Mutations in an antibody Fv against a CSD domain-containing protein

Target, a CSD domain-containing protein: MEEINALIGPSLGKSPTKQPKAKRKPGVVISFDANKGYGFIKGHGRSIFFHINECDEMDTVNIPVGERVSYEVGKDSSGKRCAVNVKSEAKR

Starting Fv, with heavy and light chains each numbered sequentially: VH: QVQLVQSGAEVKKPGASVKVSCKAFGYTFTDYRMHWVRQAPGQGLEWVGWIFVNGGYPNYAQKFQGRVTMTRDTSISTAYMELSRLRSDDTAVYYCARGKSPYYPEYGIDYWGQGTMVTVSS VL: DIQMTQSPSSVSASVGDRVTIACRASQSIDSAVNWYQQRPGKAPQLLIYAASKLQSGVPSRFSGSGSGTDFTLTINSLQPEDFATYYCQQMDYDPGTFGGGTKLEIK

Predicted starting complex, target first:
């Protein structure tokens, strides 16, 4: 039972709780699994999960490692932090 | 069953490099992070870094930045750690260890290799 | 780097005793504290993750608690196989950092 909880990922297909007026943070994509539709962003000493459903105004077919992004911190349905409103910052 | 098998003990002189291998069995190698942790004789545990096996992106502790390189070969499910410009205080057992969760990096490290003793002597 | 201050550095106890080991983080962390057991000559093994969750295969006599900066590992009825060194670890921030260890010895 505990092993199952450790292996259960964020609730895929459910949007994280929205955070009105959350401060946007810069970050860099450090991992992306195109088949599973999720990855991780590194920012300020932490790695934060993101799902392509939270990506806005960016190509989500294959997100390259090293892509500079901005995001807001939200929480998934289990209360764990995740990135929401993720946007590429490479084309400004 | 999950198992991590490391390369054998190494004896090196100061200034040399060492490359330790860690072969993974019993799980999908590319789904998990691989950590490297060392332990000097009679001392505690010290994190060296980790690598996202999928994509090969490494993250090093600042202390080792510039001297450590972490890589992997997904075709043989093997992770590597290379430490250069060795000093006597690099003498330690080096462990590879799998991150417990693909999703929650904060859940620690659940499976450890047997360790590789690296002795640096002048 | 977040410093994890572990206490005591050693404890002498008997089979059947209750032992509590403390770990303090240098700043507040989300319940991202893990506990490991290391027997002499062996690799560490995960006991507790996320401050209080029991790793599969670990006996229920082990428990963890805490939040913020203060975390504990408790062993409620020591068995002969529990005499080992115990480490806490934070993984909320990179790099993950370990406490200095607590050696649990037979009295």
């Amino acid at each position: 039972m505990e092993e199952i909880n450790a292996l259960i990922g964020p609730s895929l297909g459910k949007s994280p709780t929205k955070q009105p007026k959350a401060k946007r943070k810069p970050g860099v994509v450090i991992s992306f699994d195109a088949n599973k539709g999720y990855g991780f962003i590194k920012g300020h000493g932490r790695s934060i999960f993101f799902h392509i459903n939270e990506c806005d105004e960016m190509d989500t077919v294959n997100i390259p490692v090293g892509e500079r992004v901005s995001y807001e911190v939200g929480k998934d349905s289990s209360g764990k932090r995740c990135a929401v409103n993720v946007k590429s910052e490479a084309k400004r | 069953q999950v198992q991590l098998v490391q390369s054998g003990a190494e004896v090196k002189k100061p200034g040399a490099s060492v490359k330790v291998s860690c072969k993974a069995f019993g799980y999908t190698f590319t789904d998990y992070r691989m950590h490297w942790v060392r332990q000097a004789p009679g001392q505690g545990l010290e994190w060296v870094g980790w690598i996202f096996v999928n994509g090969g992106y490494p993250n090093y502790a600042q202390k080792f930045q510039g001297r450590v390189t972490m890589t992997r070969d997904t075709s043989i499910s093997t992770a590597y750690m290379e430490l250069s410009r060795l000093r006597s205080d690099d003498t330690a057992v080096y462990y590879c260890a799998r991150g417990k969760s693909p999703y929650y990096p904060e859940y620690g490290i659940d499976y450890w290799g047997q360790g590789t003793m690296v002795t640096v002597s002048s | 780097d977040i410093q994890m201050t572990q206490s005591p550095s050693s404890v002498s106890a008997s089979v059947g005793d209750r032992v509590t080991i403390a770990c303090r983080a240098s700043q507040s962390i989300d319940s991202a504290v893990n506990w490991y057991q290391q027997r002499p000559g062996k690799a560490p093994q995960l006991l507790i993750y996320a401050a209080s969750k029991l790793q599969s295969g670990v006996p229920s006599r082990f428990s963890g608690s805490g939040s913020g900066t203060d975390f504990t590992l408790t062993i409620n009825s020591l068995q002969p196989e529990d005499f080992a060194t115990y480490y806490c670890q934070q993984m909320d921030y990179d790099p993950g950092t370990f406490g200095g260890g607590t050696k649990l010895e037979i009295k």

Every structure and binding outcome here comes from computation, not from experiment.

1. The starting design is the first template, and the mutation is D to Y at light position 30, in CDR-L1. Light D30 forms a salt bridge with target R81. Claim: variant and template are predicted to bind about equally. True or false? Prediction: False; the variant binds worse. The tyrosine cannot be placed reliably, but losing the charge pair with target R81 is a likely cost. The template keeps D.

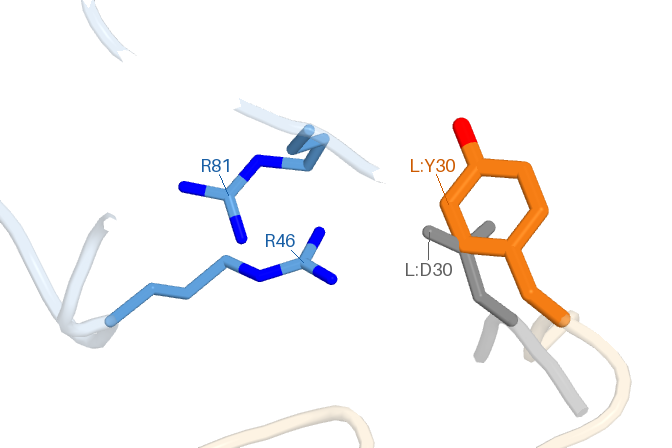
D to Y at light position 30, with the old side chain gray, the new one orange, and target R46 and R81 blue. Only one of the repeated predictions is pictured each time, with dashes for its possible hydrogen bonds; the text goes by what most predictions agree on, which may be fewer bonds.

2. Heavy Y107, in CDR-H3, rests against target A6 and K80 and hydrogen bonds to that lysine. How does Y to D at position 107 alter recognition of the target? Prediction: Recognition improves. The aspartate forms a salt bridge with target K80, while heavy K100 loses its salt bridge to target E3 and heavy S101 its hydrogen bond to the target A6 backbone. Pairing the lysine with an opposite charge seems to outweigh those losses. This variant becomes the template.

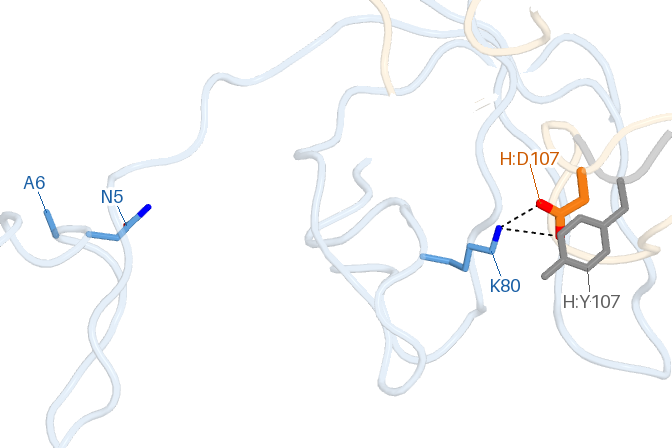
Y to D at heavy position 107, with target N5, A6 and K80.

3. Light A32, in CDR-L1, has no lasting contact with the target. If you tried A to S at position 32, what would you anticipate for binding? Prediction: Essentially no change. Serine also makes no consistent contact, so its added hydroxyl probably has nothing on the target to engage. The template keeps A.

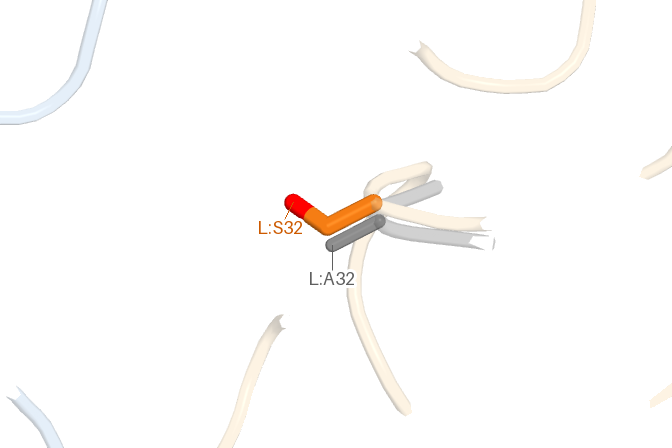
A to S at light position 32, with no target residue near enough to draw.

4. This round changes Y to I at light position 93, in CDR-L3. The tyrosine lies against target G45 and R46 and hydrogen bonds to the latter. Claim: predicted binding stays about the same. True or false? Prediction: False; the variant binds better. Isoleucine covers the same residues without the hydrogen bond, and light D94 loses its hydrogen bond to target S47. A compact hydrophobic side chain may fit more comfortably, though the contacts alone do not explain the gain. The mutation joins the template.

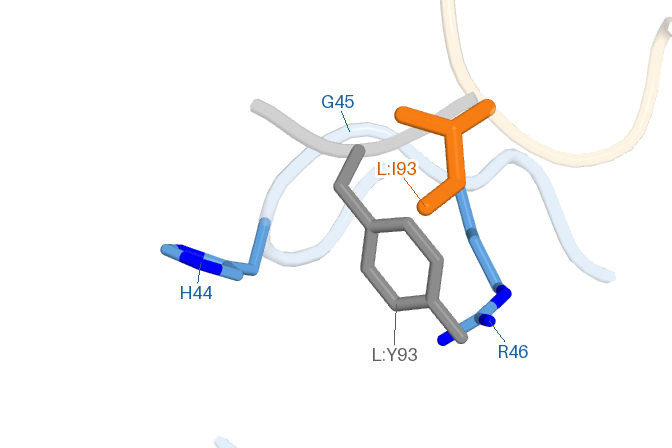
Y to I at light position 93, with target H44, G45 and R46.

5. Light Y49 is a framework residue with no regular contact with the target. How does Y to R at position 49 affect recognition? Prediction: Recognition worsens greatly. The arginine's placement is uncertain, so contacts offer no explanation. One possibility is that the tyrosine supports the binding loops; another is that extra positive charge suits this lysine- and arginine-rich site poorly. The template keeps Y.

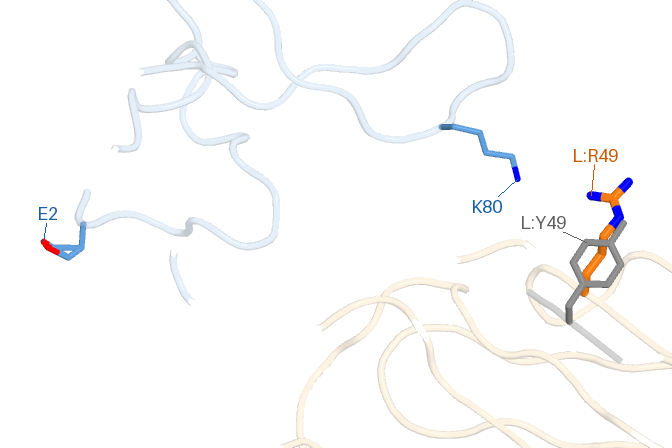
Y to R at light position 49, with target E2 and K80.

6. Heavy R33, in CDR-H1, only grazes target F40. What would you expect for binding from R to H at position 33? Prediction: A decline. Histidine sits more fully against target F40, but heavy P105 loses contact with target S47, and heavy E106 loses a salt bridge to target K80. Arginine's long reach and guanidinium tip may help organise the surrounding interface. The template keeps R.

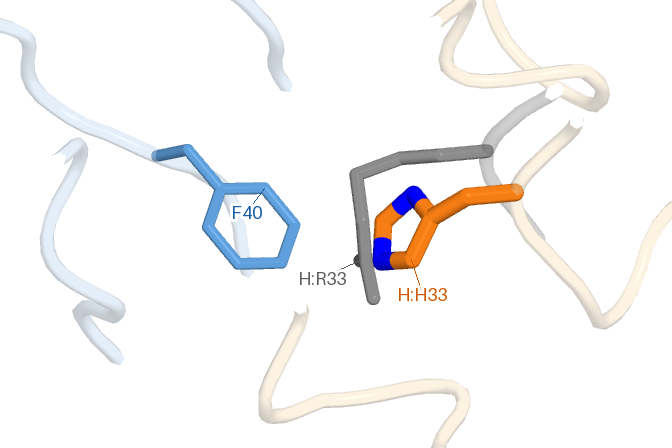
R to H at heavy position 33, with target F40.

7. The mutation is D to N at heavy position 31, in CDR-H1. The aspartate forms a salt bridge with target K36 but also lies near the like charge of target D33. Claim: variant and template have similar predicted binding. True or false? Prediction: False; the variant binds worse. Asparagine merely brushes target K36, and heavy P105 comes away from target S47. The salt bridge appears to be worth more than relief from the repulsion. The template keeps D.

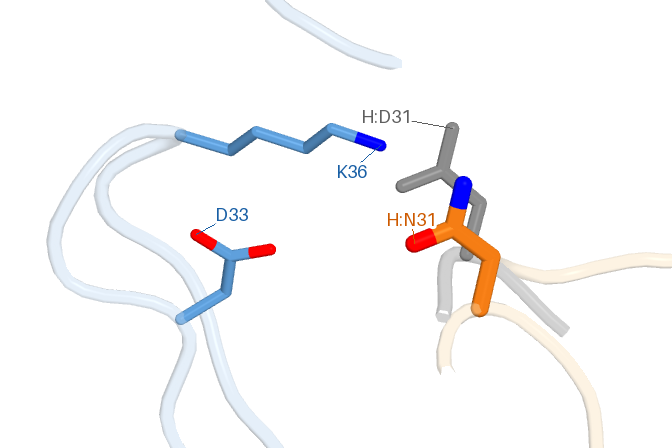
D to N at heavy position 31, with target D33 and K36.

8. Heavy Y104, in CDR-H3, leans on target P10 and K80 and hydrogen bonds to target D76 and S78. What does Y to D at position 104 do to recognition? Prediction: Recognition becomes far worse. No dependable position emerges for the aspartate. It probably cannot replace the ring's broad surface or the hydroxyl's reach, and target D76 may repel it. The template keeps Y.

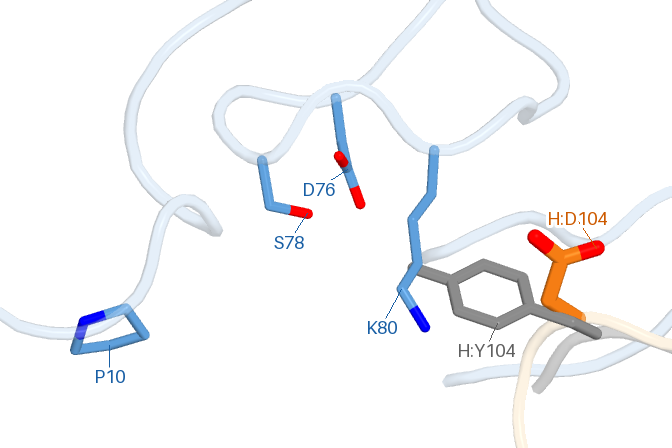
Y to D at heavy position 104, with target P10, D76, S78 and K80.

9. Heavy N54, in CDR-H2, makes glancing contact with target S31, F32 and D33. If you tried N to Y at position 54, how would you expect binding to respond? Prediction: Essentially no change. The ring settles against target D33, and heavy D31 is no longer close to that like charge. However, heavy Y103 loses contact with target G9, as does heavy P105 with target F40. Gains and losses plausibly cancel. The template keeps N.

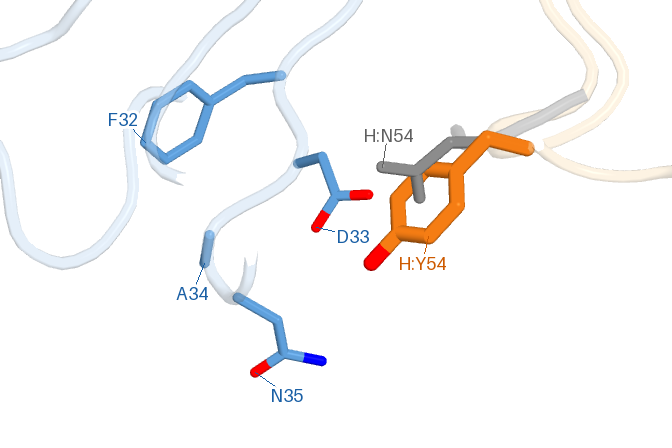
N to Y at heavy position 54, with target F32, D33, A34 and N35.

10. This round changes D to Y at light position 92, in CDR-L3, where the aspartate forms salt bridges with target R46 and R81. Claim: the variant matches the template in predicted binding. True or false? Prediction: False; the variant binds worse. Tyrosine makes backbone hydrogen bonds with both arginines, and also presses against target R81 with further hydrogen bonding. Elsewhere, heavy R33 gains contact with target F40 and heavy Y104 with target D76, while heavy P105 leaves target F40 and S47 and heavy E106 loses its salt bridge to target K80. Neutral contacts apparently cannot replace the charge pairing. The template keeps D.

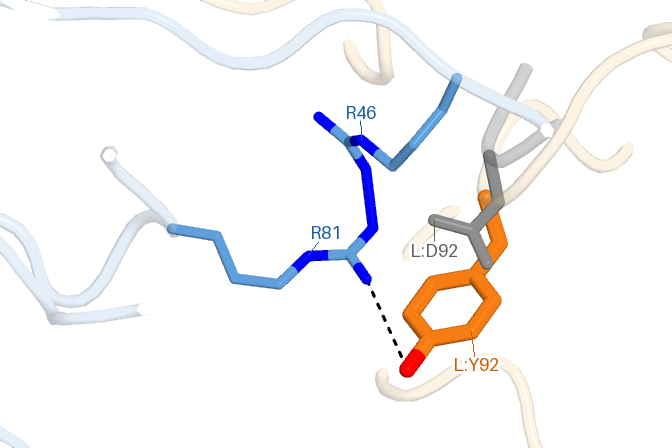
D to Y at light position 92, with target R46 and R81.

11. Heavy P105, in CDR-H3, sits against target F40 and S47. How does P to E at position 105 alter recognition? Prediction: Recognition is about the same. Glutamate lies along target R46 and hydrogen bonds to the backbone and side chain of target S47. Heavy R33 gains a hydrogen bond to that serine, and heavy E106 a salt bridge to target R46. Meanwhile, heavy F52 loses contact with target I30, and heavy N59 its hydrogen bond to target K42. These losses, and the cost of stripping water from polar groups, may offset the new bonds. The template keeps P.

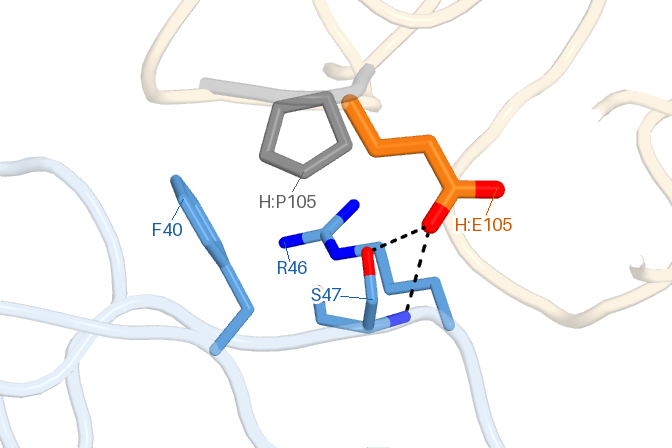
P to E at heavy position 105, with target F40, R46 and S47.

12. Heavy Y103, in CDR-H3, nestles against target G9, P10, Y38 and F49. What binding outcome would you anticipate from Y to L at position 103? Prediction: A decline. Leucine still meets target Y38 and F49 but trades target G9 and P10 for I4 and L7. Heavy Y104 loses target P10, and heavy P105 loses target F40 and S47. A flat ring probably suits this aromatic patch better than a branched side chain does. The template keeps Y.

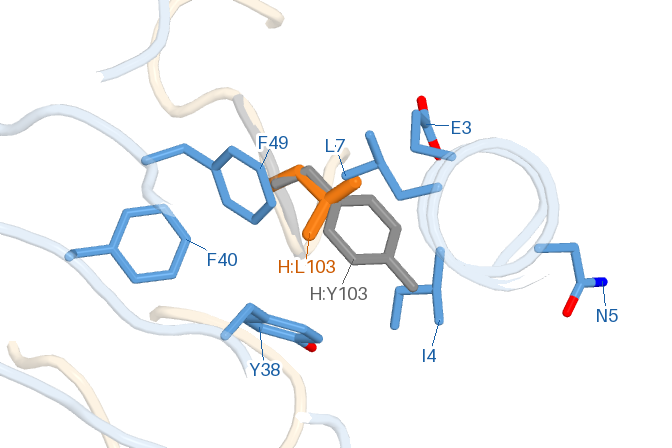
Y to L at heavy position 103, with target residues including I4, L7, Y38 and F49.

13. The mutation is F to I at heavy position 52, in CDR-H2, where phenylalanine covers target I30, S31 and F40. Claim: variant and template are expected to bind about equally. True or false? Prediction: False; the variant binds far better. Isoleucine keeps target I30 and S31 but gives up F40. Heavy R33 gains a hydrogen bond to target S47, and heavy Y57 now meets target K42. Heavy W50 and P105 both leave target S47, and the proline also leaves target F40. The smaller side chain may let its neighbours settle into better positions. This variant becomes the template.

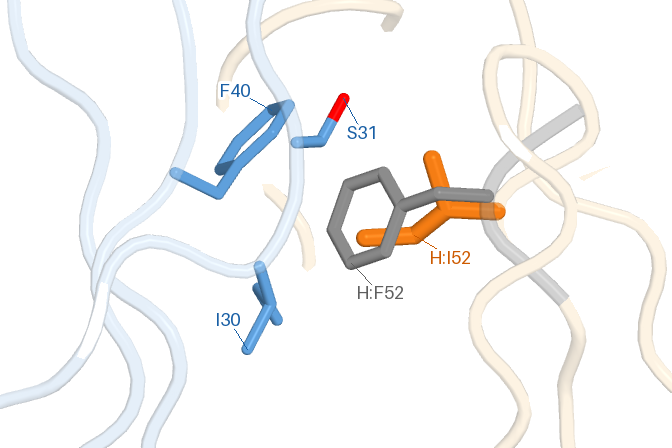
F to I at heavy position 52, with target I30, S31 and F40.

14. In this template, heavy Y103 in CDR-H3 contacts target P10, Y38 and F49. How does Y to H at position 103 affect recognition? Prediction: Recognition is essentially unchanged. Histidine holds on to target Y38 and F49. Both it and heavy Y104 are now clear of target P10, while heavy R33 gains contact with target F40. Set beside the leucine result, this suggests that an aromatic ring is the feature that matters. The template keeps Y.

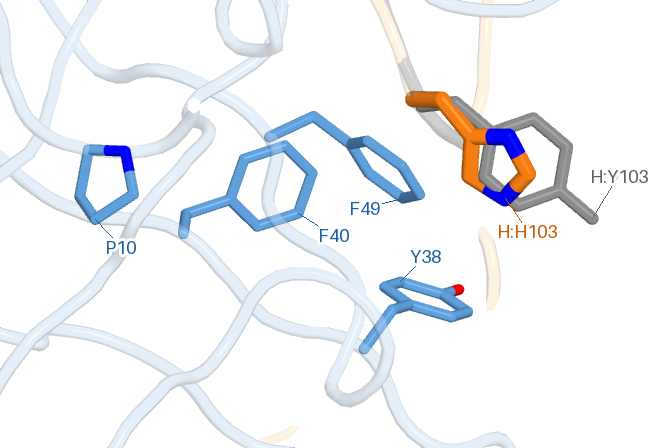
Y to H at heavy position 103, with target P10, Y38, F40 and F49.

15. Heavy R33, in CDR-H1, now hydrogen bonds to target S47. If you tried R to K at position 33, what would you anticipate for binding? Prediction: A decline. Lysine keeps that hydrogen bond, and heavy W50 regains contact with target S47, so the contacts do not account for the drop. Since histidine also falls short, arginine's shape probably contributes something beyond positive charge. The template keeps R.

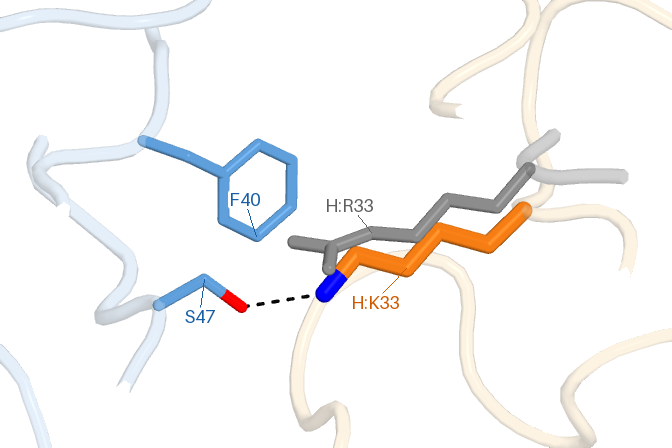
R to K at heavy position 33, with target F40 and S47.

The best design is the template from round 13, which is predicted to bind far better than the start and has a confidently modelled interface. It carries Y to D at heavy position 107, Y to I at light position 93, and F to I at heavy position 52.

Final Fv: VH: QVQLVQSGAEVKKPGASVKVSCKAFGYTFTDYRMHWVRQAPGQGLEWVGWIIVNGGYPNYAQKFQGRVTMTRDTSISTAYMELSRLRSDDTAVYYCARGKSPYYPEDGIDYWGQGTMVTVSS VL: DIQMTQSPSSVSASVGDRVTIACRASQSIDSAVNWYQQRPGKAPQLLIYAASKLQSGVPSRFSGSGSGTDFTLTINSLQPEDFATYYCQQMDIDPGTFGGGTKLEIK

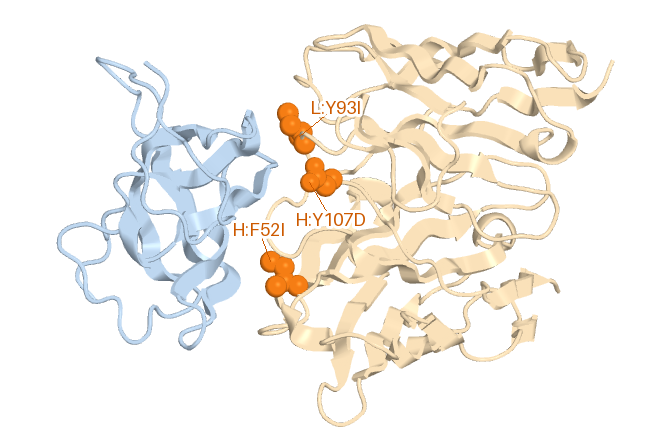
The whole final complex, with the target pale blue, the binder pale orange, and side chains that differ from the start as orange spheres.

Against this target, the predictions favor acidic side chains facing its basic ones: heavy D31 with target K36, heavy D107 with target K80, and light D92 with target R46 and R81. They also prefer aspartate to tyrosine at light position 30, although its initial salt bridge is not among the final contacts.

In CDR-H3, they favor an aromatic ring at heavy position 103 against target Y38 and F49, and tyrosine at heavy position 104 to reach target P10, D76 and K80. Isoleucine fares better than the original large ring at heavy position 52, beside target I30 and S31, and at light position 93, beside target G45 and R46. Arginine is preferred at heavy position 33, next to target S47. Heavy N54 meets target D33, heavy Y57 meets target I30 and K42, and the backbone of light D94 bonds to that of target G45, completing the interface.

The predictions argue against neutralising the paired aspartates, putting leucine at heavy position 103 or replacing heavy R33, and most strongly against aspartate at heavy position 104 or arginine at light position 49. They favor a side chain whose charge and shape suit its surroundings over one that merely adds contacts.